# Fitting an antibody to a PqqD family protein

How does an antibody grip a surface that mixes greasy side chains, exposed backbone and positive charge? This site, on a PqqD family protein from Acidobacteriota, offers strands bearing phenylalanine, valine and leucine, with arginines nearby. A binder has to cover the nonpolar parts without leaving polar groups buried and unpaired.

Target: MNSFPDEAFLAVVPFQALSSEPGEDGTVVLIRPKILSKRWTWLLRMMKKPNYRVKLDARGTAVWQACDGVRTVAEVAQVVAEAFPGEPDAIHRTALFIRELARGQFINLFHRPDPLS

Starting antibody Fv: VH: EVQLVESGGGVVQPGGSLRLSCAASGFTIGNNFMHWVRQAPGKGLEWVSVILPGTGNTYYADSVKGRFSISRDDSKNSLYLQMNSLRTEDTALYYCAKETIYPLDDDGFVEYFIDVWGQGTTVTVSS VL: QSVLTQPPSASGTPGQRVTISCSGSSSNIRGLYMNWYQQLPGTAPKLLIYSNNNRASGVPDRFSGSKSGTSASLAISGLQSEDEADYYCAARISPVEEVFGGGTKLTVL

Folding the sequences together gives this model.
Amino acid sequence: MNSFPDEAFLAVVPFQALSSEPGEDGTVVLIRPKILSKRWTWLLRMMKKPNYRVKLDARGTAVWQACDGVRTVAEVAQVVAEAFPGEPDAIHRTALFIRELARGQFINLFHRPDPLS
Amino acid sequence: EVQLVESGGGVVQPGGSLRLSCAASGFTIGNNFMHWVRQAPGKGLEWVSVILPGTGNTYYADSVKGRFSISRDDSKNSLYLQMNSLRTEDTALYYCAKETIYPLDDDGFVEYFIDVWGQGTTVTVSS
Amino acid sequence: QSVLTQPPSASGTPGQRVTISCSGSSSNIRGLYMNWYQQLPGTAPKLLIYSNNNRASGVPDRFSGSKSGTSASLAISGLQSEDEADYYCAARISPVEEVFGGGTKLTVL
């Protein structure tokens, strides 16, 4: 359940929090450590495969690359909509994807809306 | 221990160039927001530039945009500021600064603060 | 003029409580999270308070921060002579741009 109205979320500024590597055909693979807790990150050194690798498709890659710490969610959605025209609900779907990336700790969000405004 | 050591300051004429360096130890520079902040003699702190972790995107204060270029070398764990077309008003002590994030909630919202400052390197622009 | 406005000076005597304000326009400061930096004479700035009211590691509990509406405050209780310094409020106004207040010179009488 969203903590904020969709209008307020459009002004939020998303920002990449994790590394990525090139994937196939211009896409990216996100590299997420399996342990993000500062207390337990030392366990990563003991693991054979310490990271999840998350492959993004072309649209997901476009969203990720546009999350540059300068663009608002609205601006990211506009860039993606222009790159992939003809999608209904493109702005809403992009905003939902950004929320999921943030909850998964792939991106960070700036300008937390005041819950009373 | 986390340290930042600036170097490369000096005296230069208006229109000249200087390249500042900042050697980082105790953390990985490419995983952090890295800033230059300056302080003119007897004046307050002024933000100059930032380089972002990961992508390495760069941003500048309006007063230096087009003249200054921030960069980093991950293999040397070092931050740089190339300063061109220097003006007398660029005279200042230049600090290298590490910024870290503070999580606000479980939804991905964060805030930022500078947790480590270097001691600075002095740039004087005069005829 | 800075987006963040501080009084240029403040003073107190040892043991007194002193507050230093930081204000901006209502829309600018109401949504921002404030940091406070101490700069002792001849030294680099040092983080005191982050995210409105969290003390940085090693900062005595006589330093506190708060934010209400359009104003943020740094309070120093039990004022000591070594507290004589310049104090800056600061905030991110975007994910990439940091803004500092003009600074307040605290004199301990």

Every structure here is a model, and every effect on binding is computed from those models rather than measured. H: and L: mark the antibody's heavy and light chains, each numbered sequentially, and unprefixed residues are the target's. Each variant is built on the incumbent, the best design so far, and compared with it.

## 1. H:Phe109 and L:Pro95

We begin with tryptophan in place of H:Phe109, which lies against Phe4, Val12, Leu109, His111, Arg112 and Pro113, and valine in place of L:Pro95, which touches Val13, Gly69 and Phe110.

Computed binding goes down sharply. Valine keeps proline's partners, while tryptophan gains Phe9 but loses Arg112 and Pro113. The larger ring may fit poorly, though the two effects cannot be separated.

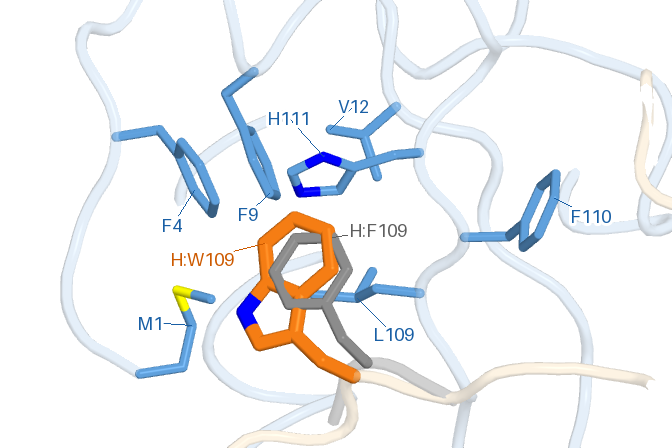
Tryptophan in place of H:Phe109 near Phe9, Val12 and His111, with old side chains gray, new ones orange and target residues blue. Each close-up shows one of several predicted models, with close polar atoms joined by dashes; the text follows the consensus of the predictions, so the two can differ.

## 2. H:Glu111, L:Ser94 and L:Pro95

Leucine replaces H:Glu111, which has no stable target contact; valine replaces L:Ser94, which grazes Phe110; and glutamine replaces L:Pro95.

This variant ranks worse. H:Leu111 finds no partner, L:Val94 brushes His111, and H:Phe109 trades His111 for Phe9. L:Gln95 only skims Gly69 and Val70, suggesting that a polar side chain suits proline's nonpolar patch poorly.

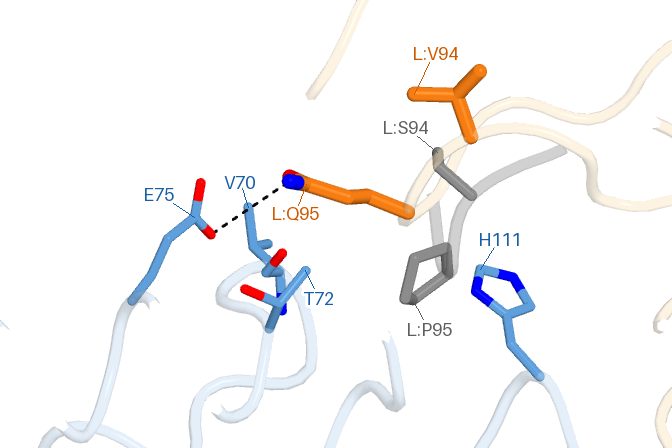
Glutamine in place of L:Pro95 and valine in place of L:Ser94 near Val70 and His111, with the old binder overlaid on the new pose.

## 3. H:Leu52 and L:Val96

Next come arginine in place of H:Leu52, a CDR-H2 residue with no lasting target contact, and threonine in place of L:Val96, which brushes Gly69.

Predicted binding is reduced. Yet arginine hydrogen-bonds to the Gln16 backbone, threonine grazes Gly69 and Val70, and L:Leu32 gains Pro113. These contacts do not explain the loss, although stripping water from a charged group may cost more than one hydrogen bond repays.

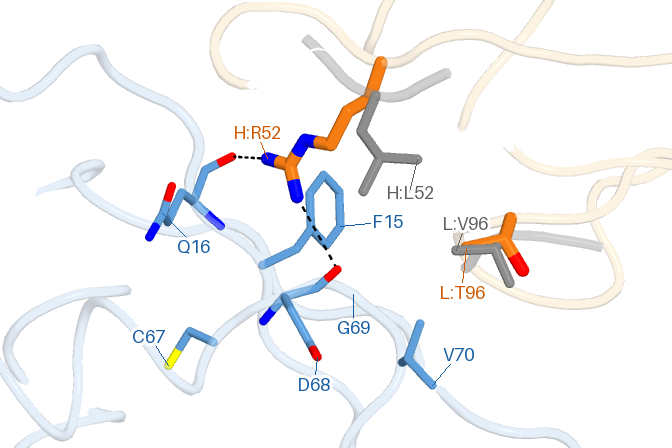
Arginine in place of H:Leu52 and threonine in place of L:Val96, with Gln16, Gly69 and Val70.

## 4. H:Glu111 and L:Val96

Here alanine replaces H:Glu111 and threonine again replaces L:Val96, two residues with little or no target contact.

The pair is predicted to be very harmful, and no reliable bound structure emerges. Perhaps the glutamate supports the shape of CDR-H3, but that is conjecture.

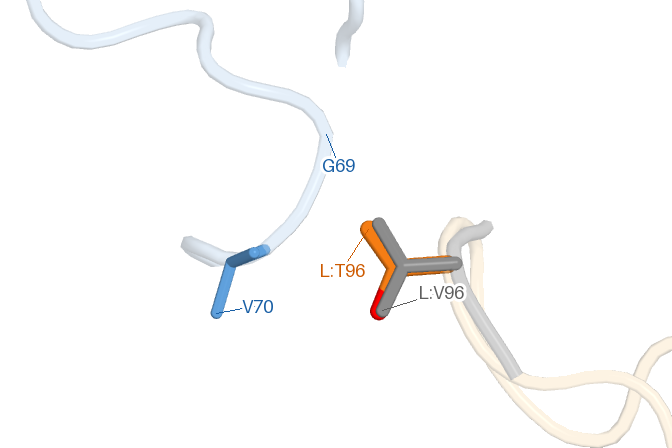
Threonine in place of L:Val96 near Gly69 and Val70, with the variant overlaid on the earlier design's pose.

## 5. H:Glu111 and L:Pro95

Now we have glutamine in place of H:Glu111 and glutamate in place of L:Pro95, the residue resting on Val13, Gly69 and Phe110.

The variant ranks far worse, and its placement is too uncertain to read contacts. Burying a carboxylate on that nonpolar patch would be costly, although losing the charge at H:111 could also matter.

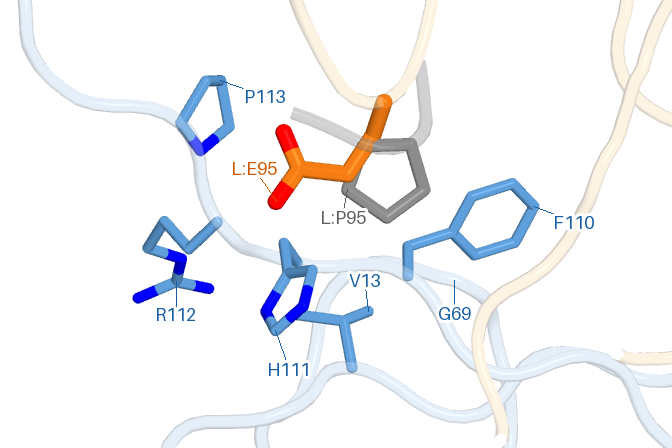
Glutamate in place of L:Pro95, with Val13, Gly69 and Phe110.

## 6. H:Phe109 and H:Tyr112

Tyrosine replaces H:Phe109 in its broad pocket around Val12 and Leu109, and phenylalanine replaces H:Tyr112, which leans on Phe110.

Computed binding goes up, and this variant becomes the incumbent. H:Tyr109 loses Phe4 but keeps its other partners, H:Phe112 touches both Phe15 and Phe110, and L:Val96 settles against Gly69. Removing the hydroxyl at H:112 plausibly helps that ring nestle between the target's phenylalanines, though neither substitution is tested alone.

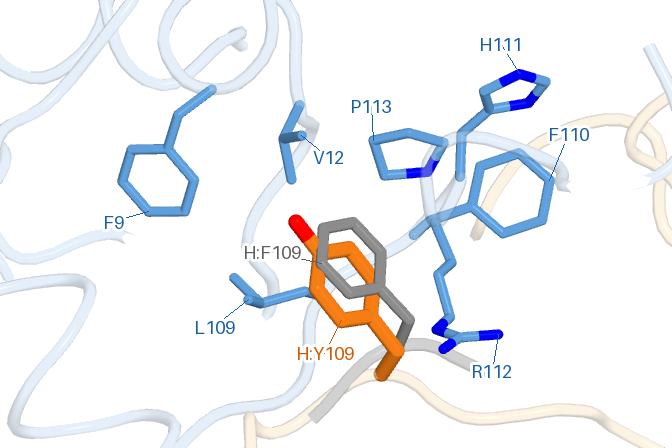
Tyrosine in place of H:Phe109, with Val12, Leu109, His111, Arg112 and Pro113.

## 7. H:Val110, L:Ile93 and L:Ser94

Threonine replaces H:Val110, which contacts Phe15 and Asn108 and shares a backbone hydrogen bond with Leu109. Methionine replaces L:Ile93 and leucine replaces L:Ser94, both at the fringe of Phe110.

Predicted binding is greatly reduced, with no dependable pose. Threonine has valine's shape but could press a hydroxyl against Phe15; the light-chain substitutions may share the blame.

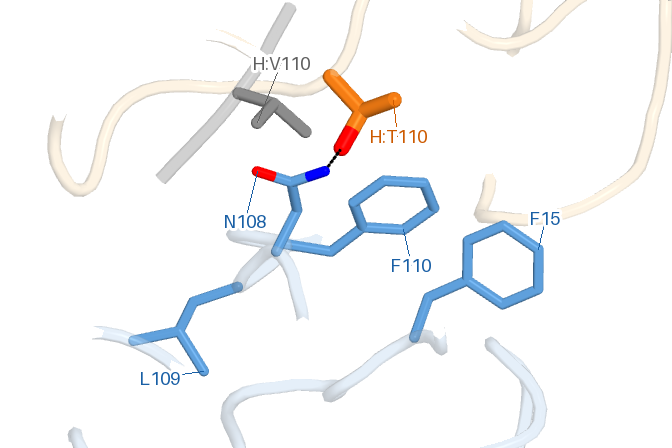
Threonine in place of H:Val110, with Phe15, Asn108 and Leu109.

## 8. H:Gly108 and L:Pro95

This variant has histidine in place of H:Gly108, whose backbone hydrogen-bonds with that of Leu109, and isoleucine in place of L:Pro95, which now also touches Phe15.

It ranks far worse, and the modelled complex is unreliable. Glycine allows close backbone approach, which a histidine ring might obstruct. Isoleucine may also crowd proline's spot.

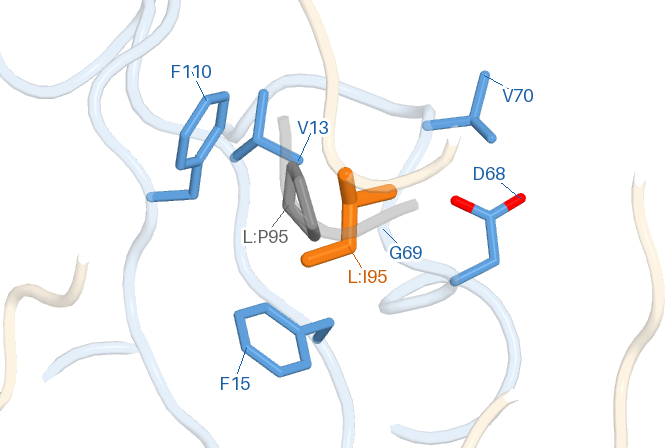
Isoleucine in place of L:Pro95, with Val13, Phe15, Gly69 and Phe110.

## 9. H:Gly54 and H:Tyr109

Phenylalanine replaces H:Gly54, which only skims Leu18 and Ser19. Phenylalanine also returns in place of H:Tyr109, beside Val12, Leu109 and His111 through Pro113.

Predicted binding is improved, giving a new incumbent. H:Phe54 spreads over Ala17, Leu18 and Ser19, while H:Phe109 gains Phe110 and loses Arg112 and Pro113. Covering a loop that glycine left nearly bare is a likely contributor.

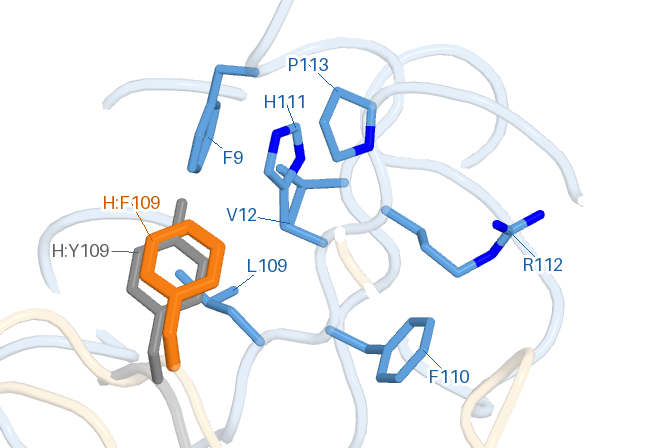
Phenylalanine in place of H:Tyr109, with Val12, Leu109, Phe110 and His111.

## 10. H:Phe33 and H:Phe54

Consider tryptophan in place of H:Phe33, the CDR-H1 ring touching Phe15, and isoleucine in place of H:Phe54, on Ala17 through Ser19.

Computed binding goes down. Tryptophan still meets Phe15, but isoleucine holds only Leu18, and H:Thr55 loses Gln16. A branched side chain seems to cover this loop less well than a flat ring.

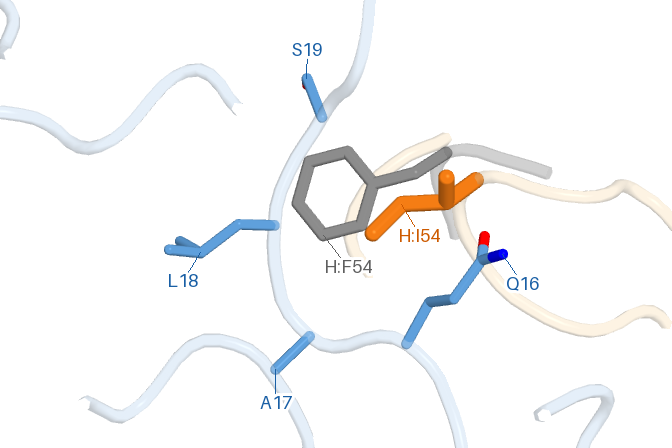
Isoleucine in place of H:Phe54, with Gln16, Ala17, Leu18 and Ser19.

## 11. H:Phe54 and H:Gly108

Isoleucine again replaces H:Phe54 on that loop, now with serine in place of H:Gly108, the backbone partner of Leu109.

The combination is predicted to be very harmful. Isoleucine touches Leu18 and Ser19 but not Ala17. Serine keeps the backbone bond and adds contact with Leu109, yet the salt bridge from H:Asp107 to Arg103 disappears. Even a small side chain at H:108 may shift its neighbour.

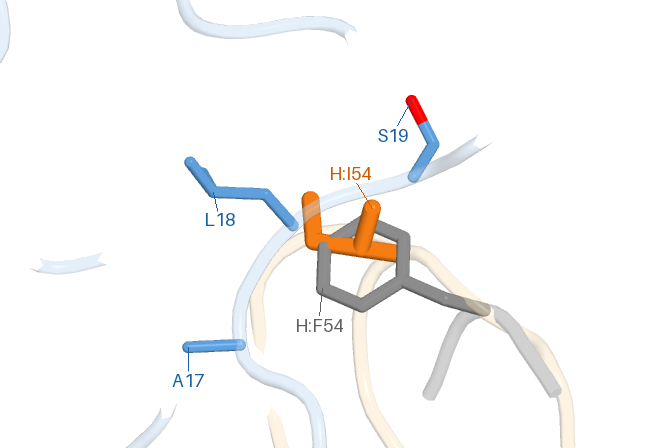
Isoleucine in place of H:Phe54, with Ala17, Leu18 and Ser19.

## 12. H:Thr100, H:Phe112 and L:Ser94

Isoleucine replaces H:Thr100, which grazes Lys38; leucine replaces H:Phe112, on Phe15 and Phe110; and valine replaces L:Ser94, at the edge of Phe110.

Predicted binding is essentially unchanged, so the incumbent stays. Neither H:Ile100 nor L:Val94 holds a target contact, and H:Phe54 loses Ser19. Leucine keeps both phenylalanines, suggesting that H:112 needs nonpolar bulk more than aromaticity.

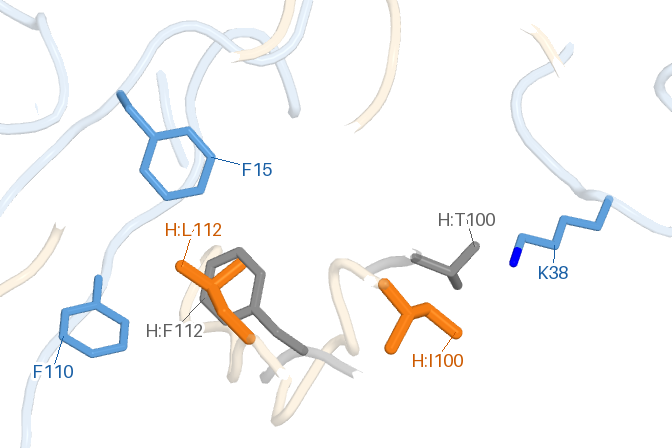
Leucine in place of H:Phe112 and isoleucine in place of H:Thr100, with Phe15, Lys38 and Phe110.

## 13. H:Gly108 and H:Val110

Here we put tryptophan in place of H:Gly108 and tyrosine in place of H:Val110, both hydrogen-bonded through their backbones to Leu109.

Computed binding goes down steeply, and no trustworthy pose remains. Two large rings probably keep the backbones from pairing.

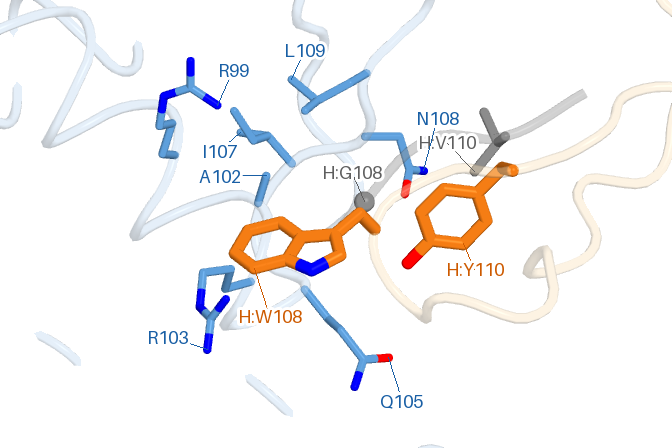
Tryptophan in place of H:Gly108 and tyrosine in place of H:Val110 near Arg103, Asn108 and Leu109, with the variant overlaid on the earlier design's pose.

## 14. L:Arg92, L:Ile93 and L:Pro95

In CDR-L3, phenylalanine replaces L:Arg92, which lies on Phe110; leucine replaces L:Ile93, which brushes Phe110 and Arg112; and valine replaces L:Pro95, on Val13, Phe15, Gly69 and Phe110.

The variant ranks better and takes over as incumbent. L:Phe92 only grazes Phe110 and Arg112, and valine preserves proline's contacts. L:Leu93 rests against Arg112 and hydrogen-bonds to it through the backbone. That bond may help, as may removing a positive charge near Arg112. Valine's presence here also points suspicion in variant 1 toward tryptophan.

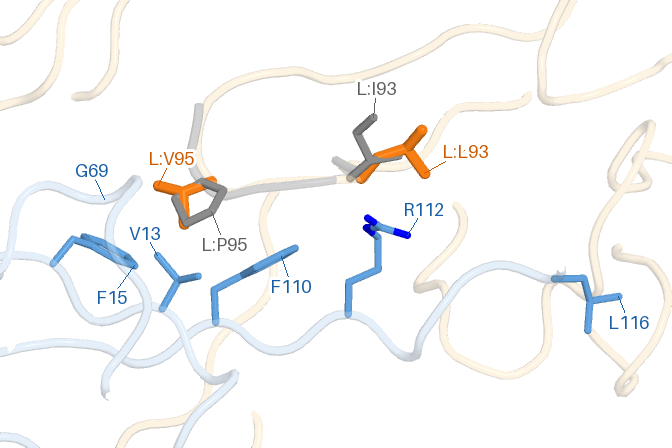
Valine in place of L:Pro95 and leucine in place of L:Ile93, with Val13, Phe15, Phe110 and Arg112.

## 15. H:Phe54 and L:Val95

Proline replaces H:Phe54, on Ala17 through Ser19, and leucine replaces L:Val95, on Val13, Phe15, Gly69 and Phe110.

Predicted binding is much reduced. Proline merely skims Gln16 and Leu18, leucine loses Val13 and Phe110, and L:Leu93's hydrogen bond to Arg112 breaks. Proline likely covers too little, while the longer leucine may displace CDR-L3.

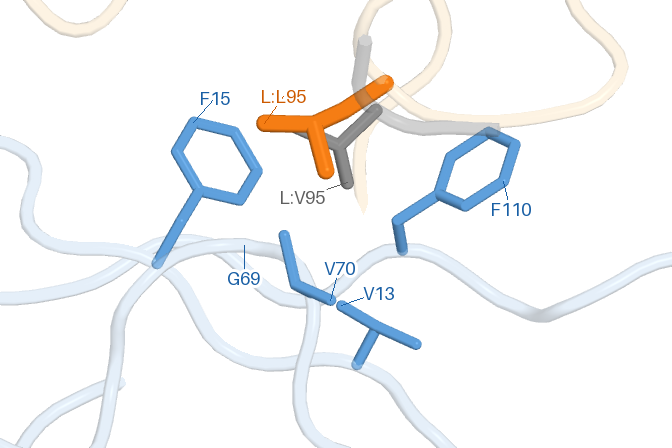
Leucine in place of L:Val95, with Val13, Phe15, Gly69 and Phe110.

## What this target wants

Variant 14 is the best overall, ranking far better than the start, with a confidently modelled interface. It carries the new residues H:Phe54, H:Phe112, L:Phe92, L:Leu93 and L:Val95.

Final design: VH: EVQLVESGGGVVQPGGSLRLSCAASGFTIGNNFMHWVRQAPGKGLEWVSVILPFTGNTYYADSVKGRFSISRDDSKNSLYLQMNSLRTEDTALYYCAKETIYPLDDDGFVEFFIDVWGQGTTVTVSS VL: QSVLTQPPSASGTPGQRVTISCSGSSSNIRGLYMNWYQQLPGTAPKLLIYSNNNRASGVPDRFSGSKSGTSASLAISGLQSEDEADYYCAAFLSVVEEVFGGGTKLTVL

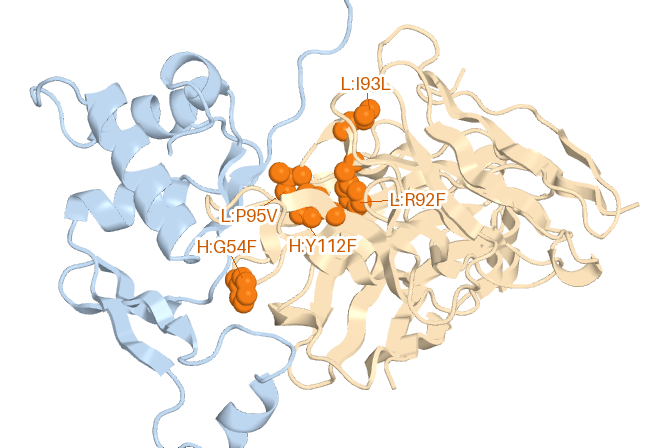
The final complex, with the target pale blue, the binder pale orange and side chains that differ from the start as orange spheres.

Substitutions always come in groups here, so preferences at single positions are inferences. The predictions favor a CDR-H3 that pairs its backbone with Leu109 through glycine at H:108 and valine at H:110, with phenylalanine between them filling the pocket around Val12. They favor nonpolar cover for Phe15, supplied by H:Phe33, H:Ile101 and H:Val110, and for Phe15 and Phe110 together, by phenylalanine or perhaps leucine at H:112 and compact valine or proline at L:95. A flat ring at H:54 suits Ala17 through Ser19.

Polar anchors complete the modelled interface: H:Asp107 to Arg103, H:Tyr59 to the Asp68 backbone, and the L:Leu93 backbone to Arg112. The predictions argue against any side chain at H:108, polarity or bulk at H:110 and L:95, tryptophan at H:109, and replacing H:Glu111, even though it makes no stable contact with the target.